Student: A loop histidine stands out in the mostly nonpolar site on this target, a DUF2231 domain-containing protein from Rhodococcus.

The target sequence: MSIRDVLGRAESVTALDPVSDALRTRVLRGLDDRPAAGLLRGSWLGHPVHPAMVAVPLGAWTSSLVLDIVFRDHLAARRMIGFGLIAVPPALATGWADWSLRDAPQRRAGLIHAAGNTVAVVLMLASYRRRKAAPGFRASALSVLGLGAAGAAGALGGHIAFSADASATVPQAAVRDDVDVG

The starting minibinder, 71 residues long: SKHKKEEKEMLEEELSIFSSFHQFLKDVQAFALKKYDPKSEEVQDFALFTTMTMLILEIEMFFLQKAIDAL

Folding the sequences together gives this model.
């Protein structure tokens, strides 16, 4: 099964639409009339900023693996996991802002991507907390599983972000929904 | 066609953003290695972090370039 097949199946899960619509309404309401909406959506750059921002937690968590395994510096690994966790909230904010502008199939895939990232964050937080009291194999296994979950969710998210059809993701207020453009 | 040209331009602009962030990390890493003791644990951890983040960006830029080339 290819990543494109997984994306197509994710985009077809219409059972997510009631939750997706409710979440979209809340995100749009939270961004309504605030200058932060433009910042989070990358209007100051003319582009979405979320894909670039996720490199920070991924870089930190990859570094923690190197520190654990290659340098066997488990305290430095724990600090690096913590830094990656601190970088998650800004990446989440830009991700939801971008997500709210996507069409319904992309929003479905985006919710599945977000669920995968939630698993990754929970595993990294669990590893971070366990390393304070009980460093060892189990704490390292949690962070390896968390990085794996982030990688899998990132692969799906990359397809969403870099699809050749991404030109259809213009702001809702600026584009009529019923316009058929060829 | 016009659609493919617009999509290509969007992807090239995204690639430019990734390249700028990559260059920023490279410059900050070089600055830190020049200003502080490069053998200290703190500078080494920062250099590792910036190196790994740049590698993630390089992978992302590689796939973005592949998408551009397909257009």
């Amino acid at each position: 099964m290819s990543i494109r097949d997984v994306l197509g199946r994710a985009e077809s899960v219409t059972a997510l639409d009631p939750v997706s619509d409710a979440l979209r309404t809340r995100v749009l309401r939270g961004l309504d009339d605030r200058p932060a909406a433009g910042l989070l959506r990358g209007s100051w750059l003319g582009h979405p900023v979320h894909p670039a921002m996720v490199a920070v937690p991924l870089g930190a968590w990859t570094s923690s693996l190197v520190l654990d395994i290659v340098f066997r510096d488990h305290l430095a690994a724990r600090r690096m996991i913590g830094f990656g966790l601190i970088a998650v909230p800004p990446a989440l904010a830009t991700g939801w802002a971008d997500w709210s502008l996507r069409d319904a199939p992309q929003r479905r895939a985006g919710l599945i991507h977000a669920a995968g990232n939630t698993v990754a964050v929970v595993l990294m937080l669990a590893s971070y907390r366990r390393r304070k009291a009980a460093p060892g194999f189990r704490a390292s296994a949690l962070s390896v599983l968390g990085l794996g979950a982030a990688g899998a969710a990132g692969a799906l998210g990359g397809h969403i972000a870099f699809s050749a059809d991404a030109s259809a993701t213009v702001p809702q207020a600026a584009v009529r929904d019923d316009v058929d453009v060829g | 066609s016009k659609h493919k040209k617009e999509e290509k331009e969007m992807l090239e602009e995204e690639l430019s953003i990734f390249s700028s962030f990559h260059q920023f990390l490279k410059d900050v890493q070089a600055f830190a290695l020049k200003k502080y003791d490069p053998k200290s644990e703190e500078v080494q951890d920062f250099a590792l972090f910036t190196t790994m983040t740049m590698l993630i960006l390089e992978i992302e830029m590689f796939f973005l370039q592949k998408a551009i080339d397909a257009l």

How do they meet?

Tutor: Binder helix 1 lies by that histidine, target H47, while helix 2 covers a helical surface running from target A55 to L67. Every structure and outcome here is a prediction, and none is an experimental result.

Student: Binder E13, in helix 1, only grazes target H47. How would you characterise binding after E13W?

Tutor: Greatly impaired, by prediction. No reliable pose emerges, so I can only infer that tryptophan suits this loop less well than a polar side chain.

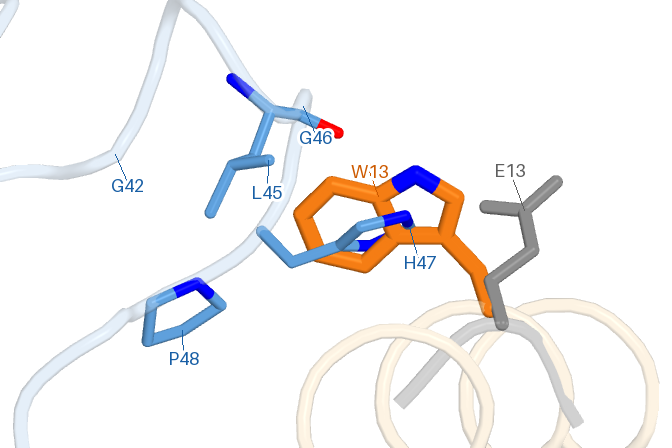
E13W laid onto the earlier pose near target L45, G46 and H47, with the old side chain gray, the new one orange and target residues blue. In every panel, a dashed line is a polar contact in that particular model; a bond that most other predictions lack is treated as absent in the text.

Student: Does E13F, at the same spot beside H47, bind less well than the start?

Tutor: Yes, it is predicted to, and its placement is uncertain. Both aromatics fare poorly, perhaps because neither can accept a hydrogen bond from histidine as glutamate can.

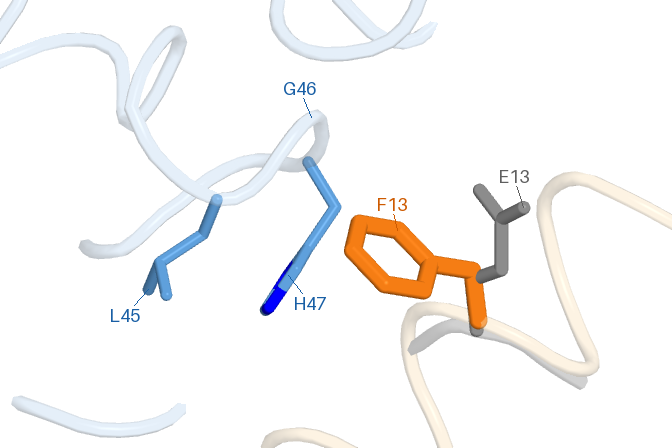
E13F beside target L45, G46 and H47.

Student: Binder E60, in helix 2, brushes target P51, V54 and A55. Is binding lower or higher after E60D?

Tutor: Much lower in the prediction, with no dependable pose. Aspartate keeps the charge but is shorter, so reach may matter.

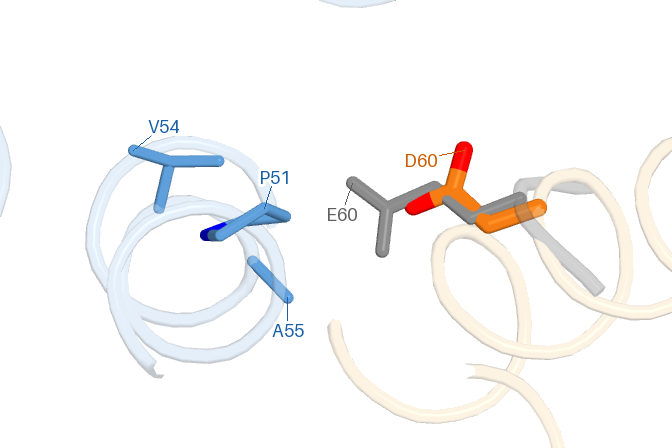
E60D laid onto the earlier pose near target P51, V54 and A55.

Student: Binder F49 rests against target V56, G59, A60, M80 and F83. What is the outcome of F49Q?

Tutor: Predicted binding is severely impaired, and the binder has no settled position. A polar amide probably makes a poor partner for this greasy patch.

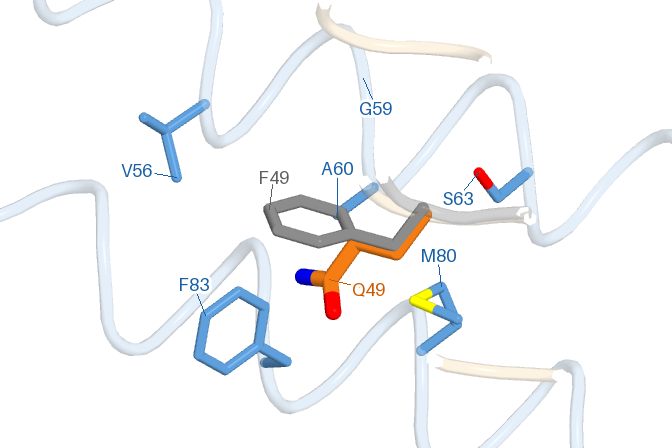
F49Q laid onto the earlier pose among target V56, A60, M80 and F83.

Student: Does E60A, trimming the glutamate near target P51, V54 and A55, weaken binding?

Tutor: Yes, expected binding is far weaker, without a trustworthy pose. Both shorter replacements suffer, though glutamate's light contacts do not explain why.

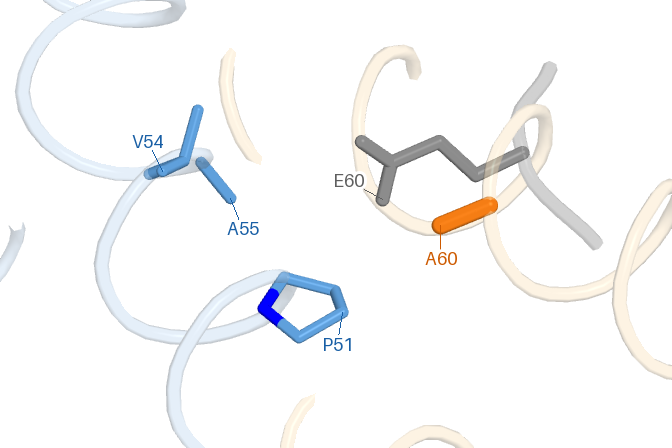
E60A near target P51, V54 and A55.

Student: Binder I56 sits against target A55 and L58. Is binding lower or higher with I56S?

Tutor: Far lower, as computed, and the complex is uncertain. Small, polar serine presumably gives up useful hydrophobic packing.

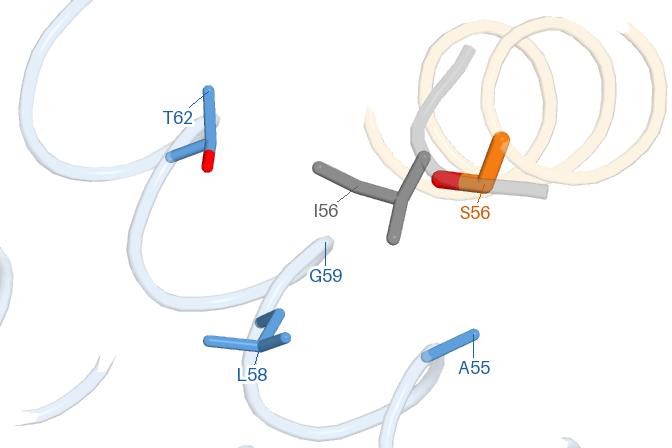
I56S laid onto the earlier pose by target A55 and L58.

Student: Binder T53 touches target A55. How does T53L turn out?

Tutor: Modelled binding is greatly impaired. There is no firm pose to inspect, but leucine may be too large where the helices approach closely.

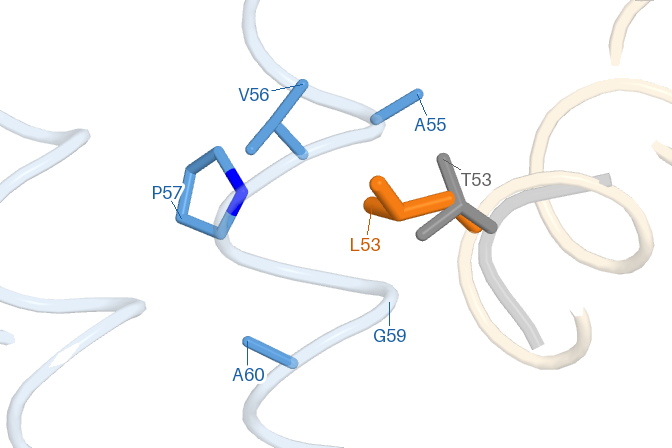
T53L laid onto the earlier pose by target A55, V56 and G59.

Student: Binder L48 contacts target S63, V66 and L67. Does the L48F variant bind less well?

Tutor: Yes, much less well by prediction, with no convincing placement. A rigid ring may not fit where leucine does. The start remains the current lead.

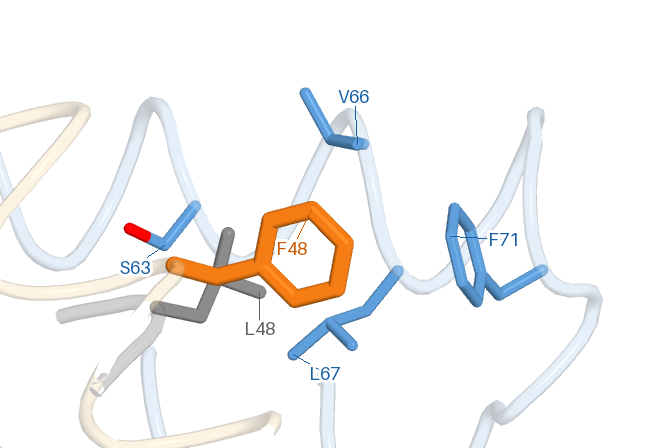
L48F near target S63, V66, L67 and F71.

Student: Binder D45, in helix 2, forms a salt bridge with target R79. Which way does D45Y move binding?

Tutor: Higher, in the prediction, so this variant becomes the current lead. Tyrosine lies against target L67 and A76 and hydrogen-bonds to D73. A ring with a polar tip apparently offers more here than the lost bridge.

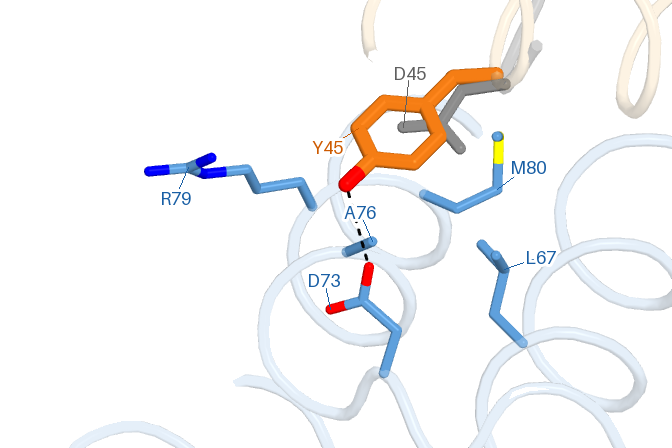
D45Y among target L67, D73, A76 and R79.

Student: Binder E41 sits near target D73, which is also negative. Characterise binding after E41K.

Tutor: Improved, as modelled. Lysine forms a salt bridge with D73, plausibly replacing repulsion with attraction. The current lead now carries D45Y and E41K.

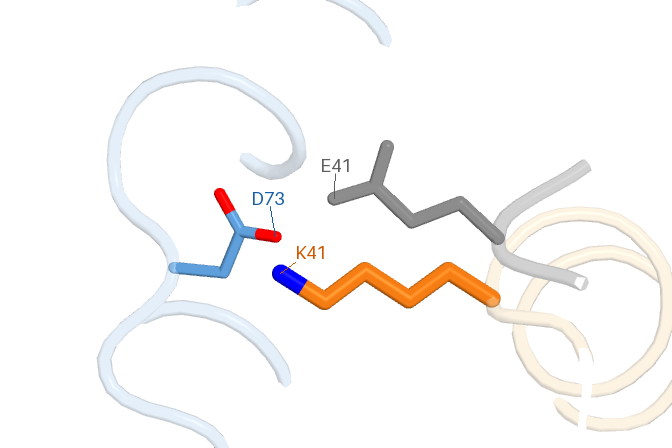
E41K beside target D73.

Student: Binder L11 skims target F162, and F49 covers the patch around target A60 and M80. Does combining L11V and F49V weaken binding?

Tutor: Yes, predicted binding drops, and neither is kept. V11 has no lasting target contact, while V49 retains A60 and M80 but loses V56, G59 and F83. Reduced coverage may be responsible, but the two substitutions cannot be separated.

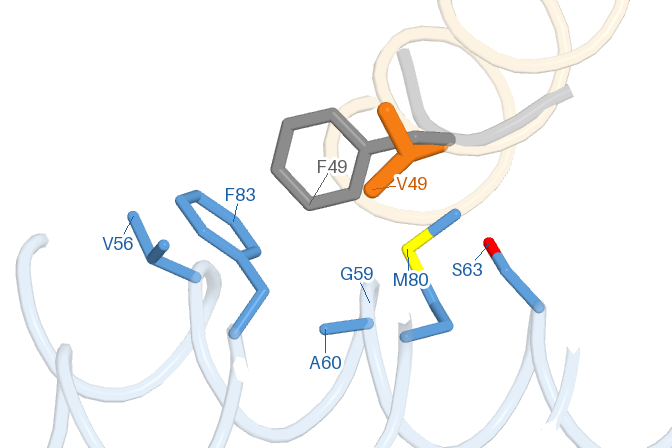
F49V among target V56, G59, A60, M80 and F83.

Student: Back at binder I56, against target A55 and L58, is binding lower or higher after I56V?

Tutor: Neither; the prediction is essentially the same, and I56 stays. Valine keeps both contacts. Set beside serine, this suggests that nonpolar packing matters more than isoleucine's extra carbon.

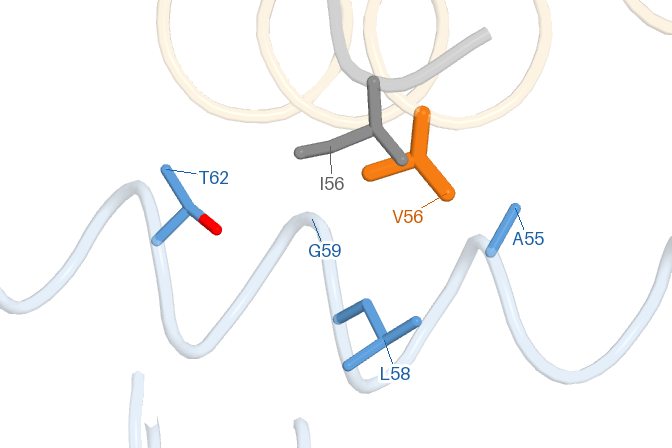
I56V by target A55 and L58.

Student: Binder M52 lies across target G59, T62 and S63. What does M52F do?

Tutor: It impairs computed binding, so methionine stays. The ring keeps those neighbours and adds target V66, while binder T53 gains target V56. Added contacts do not explain a decline, though flexible methionine may follow this surface more comfortably.

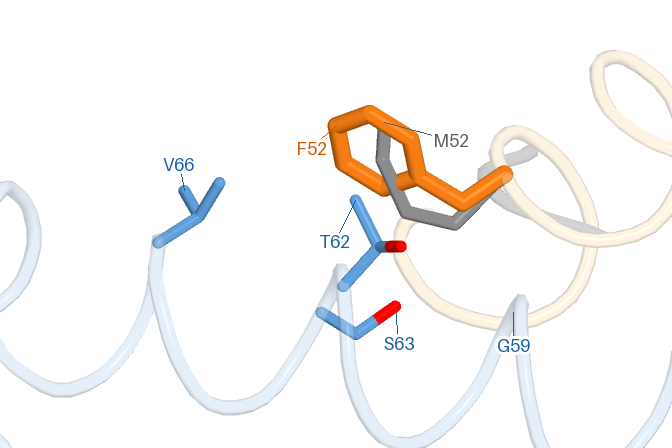
M52F over target G59, T62, S63 and V66.

Student: Binder M10 grazes target H47, and binder L64 leans on target F162. Does a variant with M10S and L64T bind less well than the current lead?

Tutor: No, it is predicted to bind better, and both substitutions carry forward. S10 still grazes H47, T64 has no consistent target contact, and binder F18 loses a contact with F162. Both new side chains are smaller and more polar, but the contacts leave the gain unexplained, and neither can be credited alone.

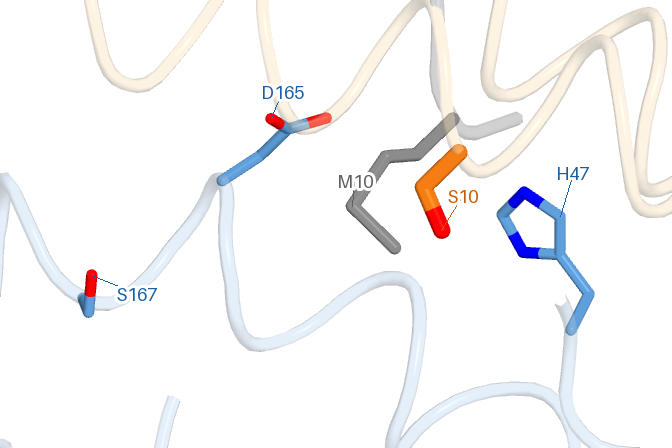
M10S near target H47, D165 and S167.

Student: Is binding lower or higher after L48V, which shortens the leucine against target S63, V66 and L67?

Tutor: Neither; expected binding is about level, and L48 stays. Valine keeps S63 and V66 and exchanges L67 for target F71. Binder K41 loses its bridge to D73 and F49 its contact with target V56, so those may be dispensable in this setting.

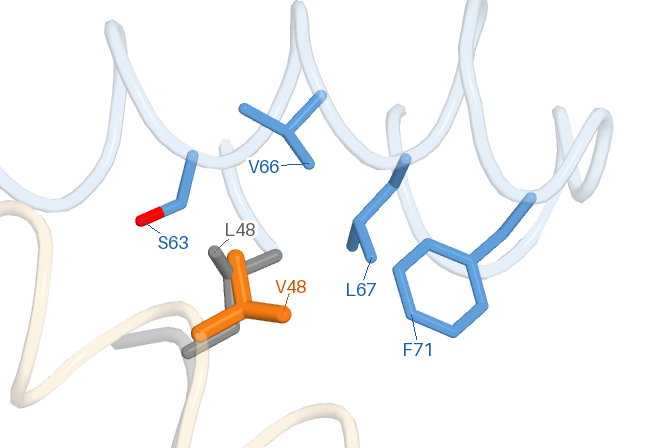
L48V near target S63, V66, L67 and F71.

Student: Binder F49 spans target V56, G59, A60, M80 and F83. How would you characterise F49L?

Tutor: Predicted binding is essentially unchanged, so F49 stays. Leucine holds A60, M80 and F83 while releasing V56 and G59. A sizeable hydrophobic side chain seems sufficient, even without a ring.

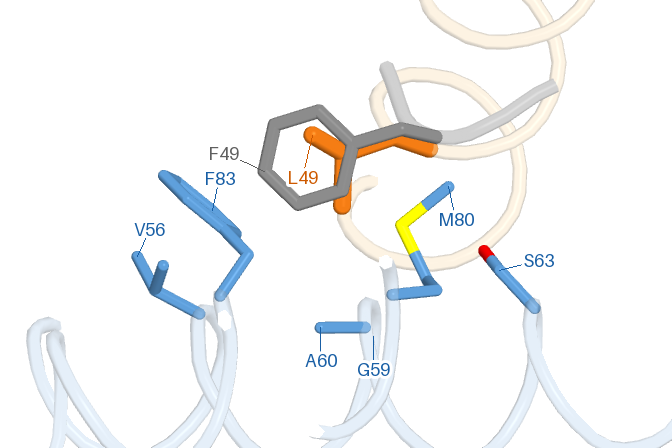
F49L among target V56, G59, A60, M80 and F83.

Student: Which design is best overall?

Tutor: The one carrying M10S, E41K, D45Y and L64T. It is predicted to bind far better than the start, with a confidently modelled interface.

Its sequence: SKHKKEEKESLEEELSIFSSFHQFLKDVQAFALKKYDPKSKEVQYFALFTTMTMLILEIEMFFTQKAIDAL

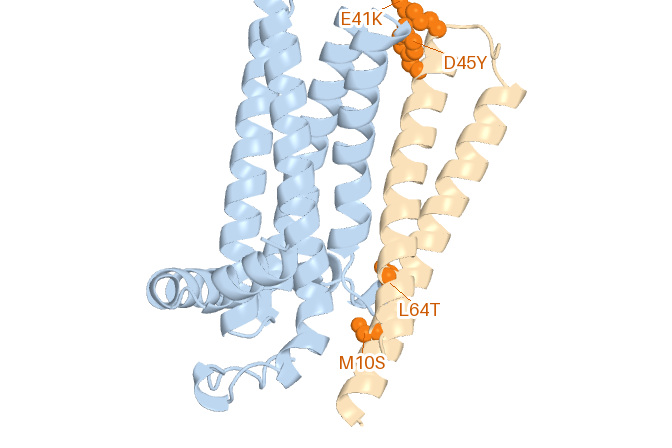
The final complex, with the target pale blue, the binder pale orange and side chains that differ from the start as orange spheres.

Student: What does this target want from a binder?

Tutor: The predictions favor a closely fitted, largely hydrophobic face on binder helix 2: leucine or valine at 48, phenylalanine or leucine at 49, methionine at 52, threonine at 53, and isoleucine or valine at 56. Near target D73, they favor lysine over glutamate at 41 and tyrosine over aspartate at 45, where it both packs and hydrogen-bonds.

On helix 1, I17, F18 and F21 add nonpolar contacts, and E13 hydrogen-bonds to target H47 in the final model. Glutamate is preferred at both 13 and 60, however slight its starting contacts look, and S10 and T64 are supported only as a pair.

The predictions argue against aromatics at binder positions 13, 48 and 52, leucine at 53, polar replacements at 49 and 56, and a shorter side chain at 60.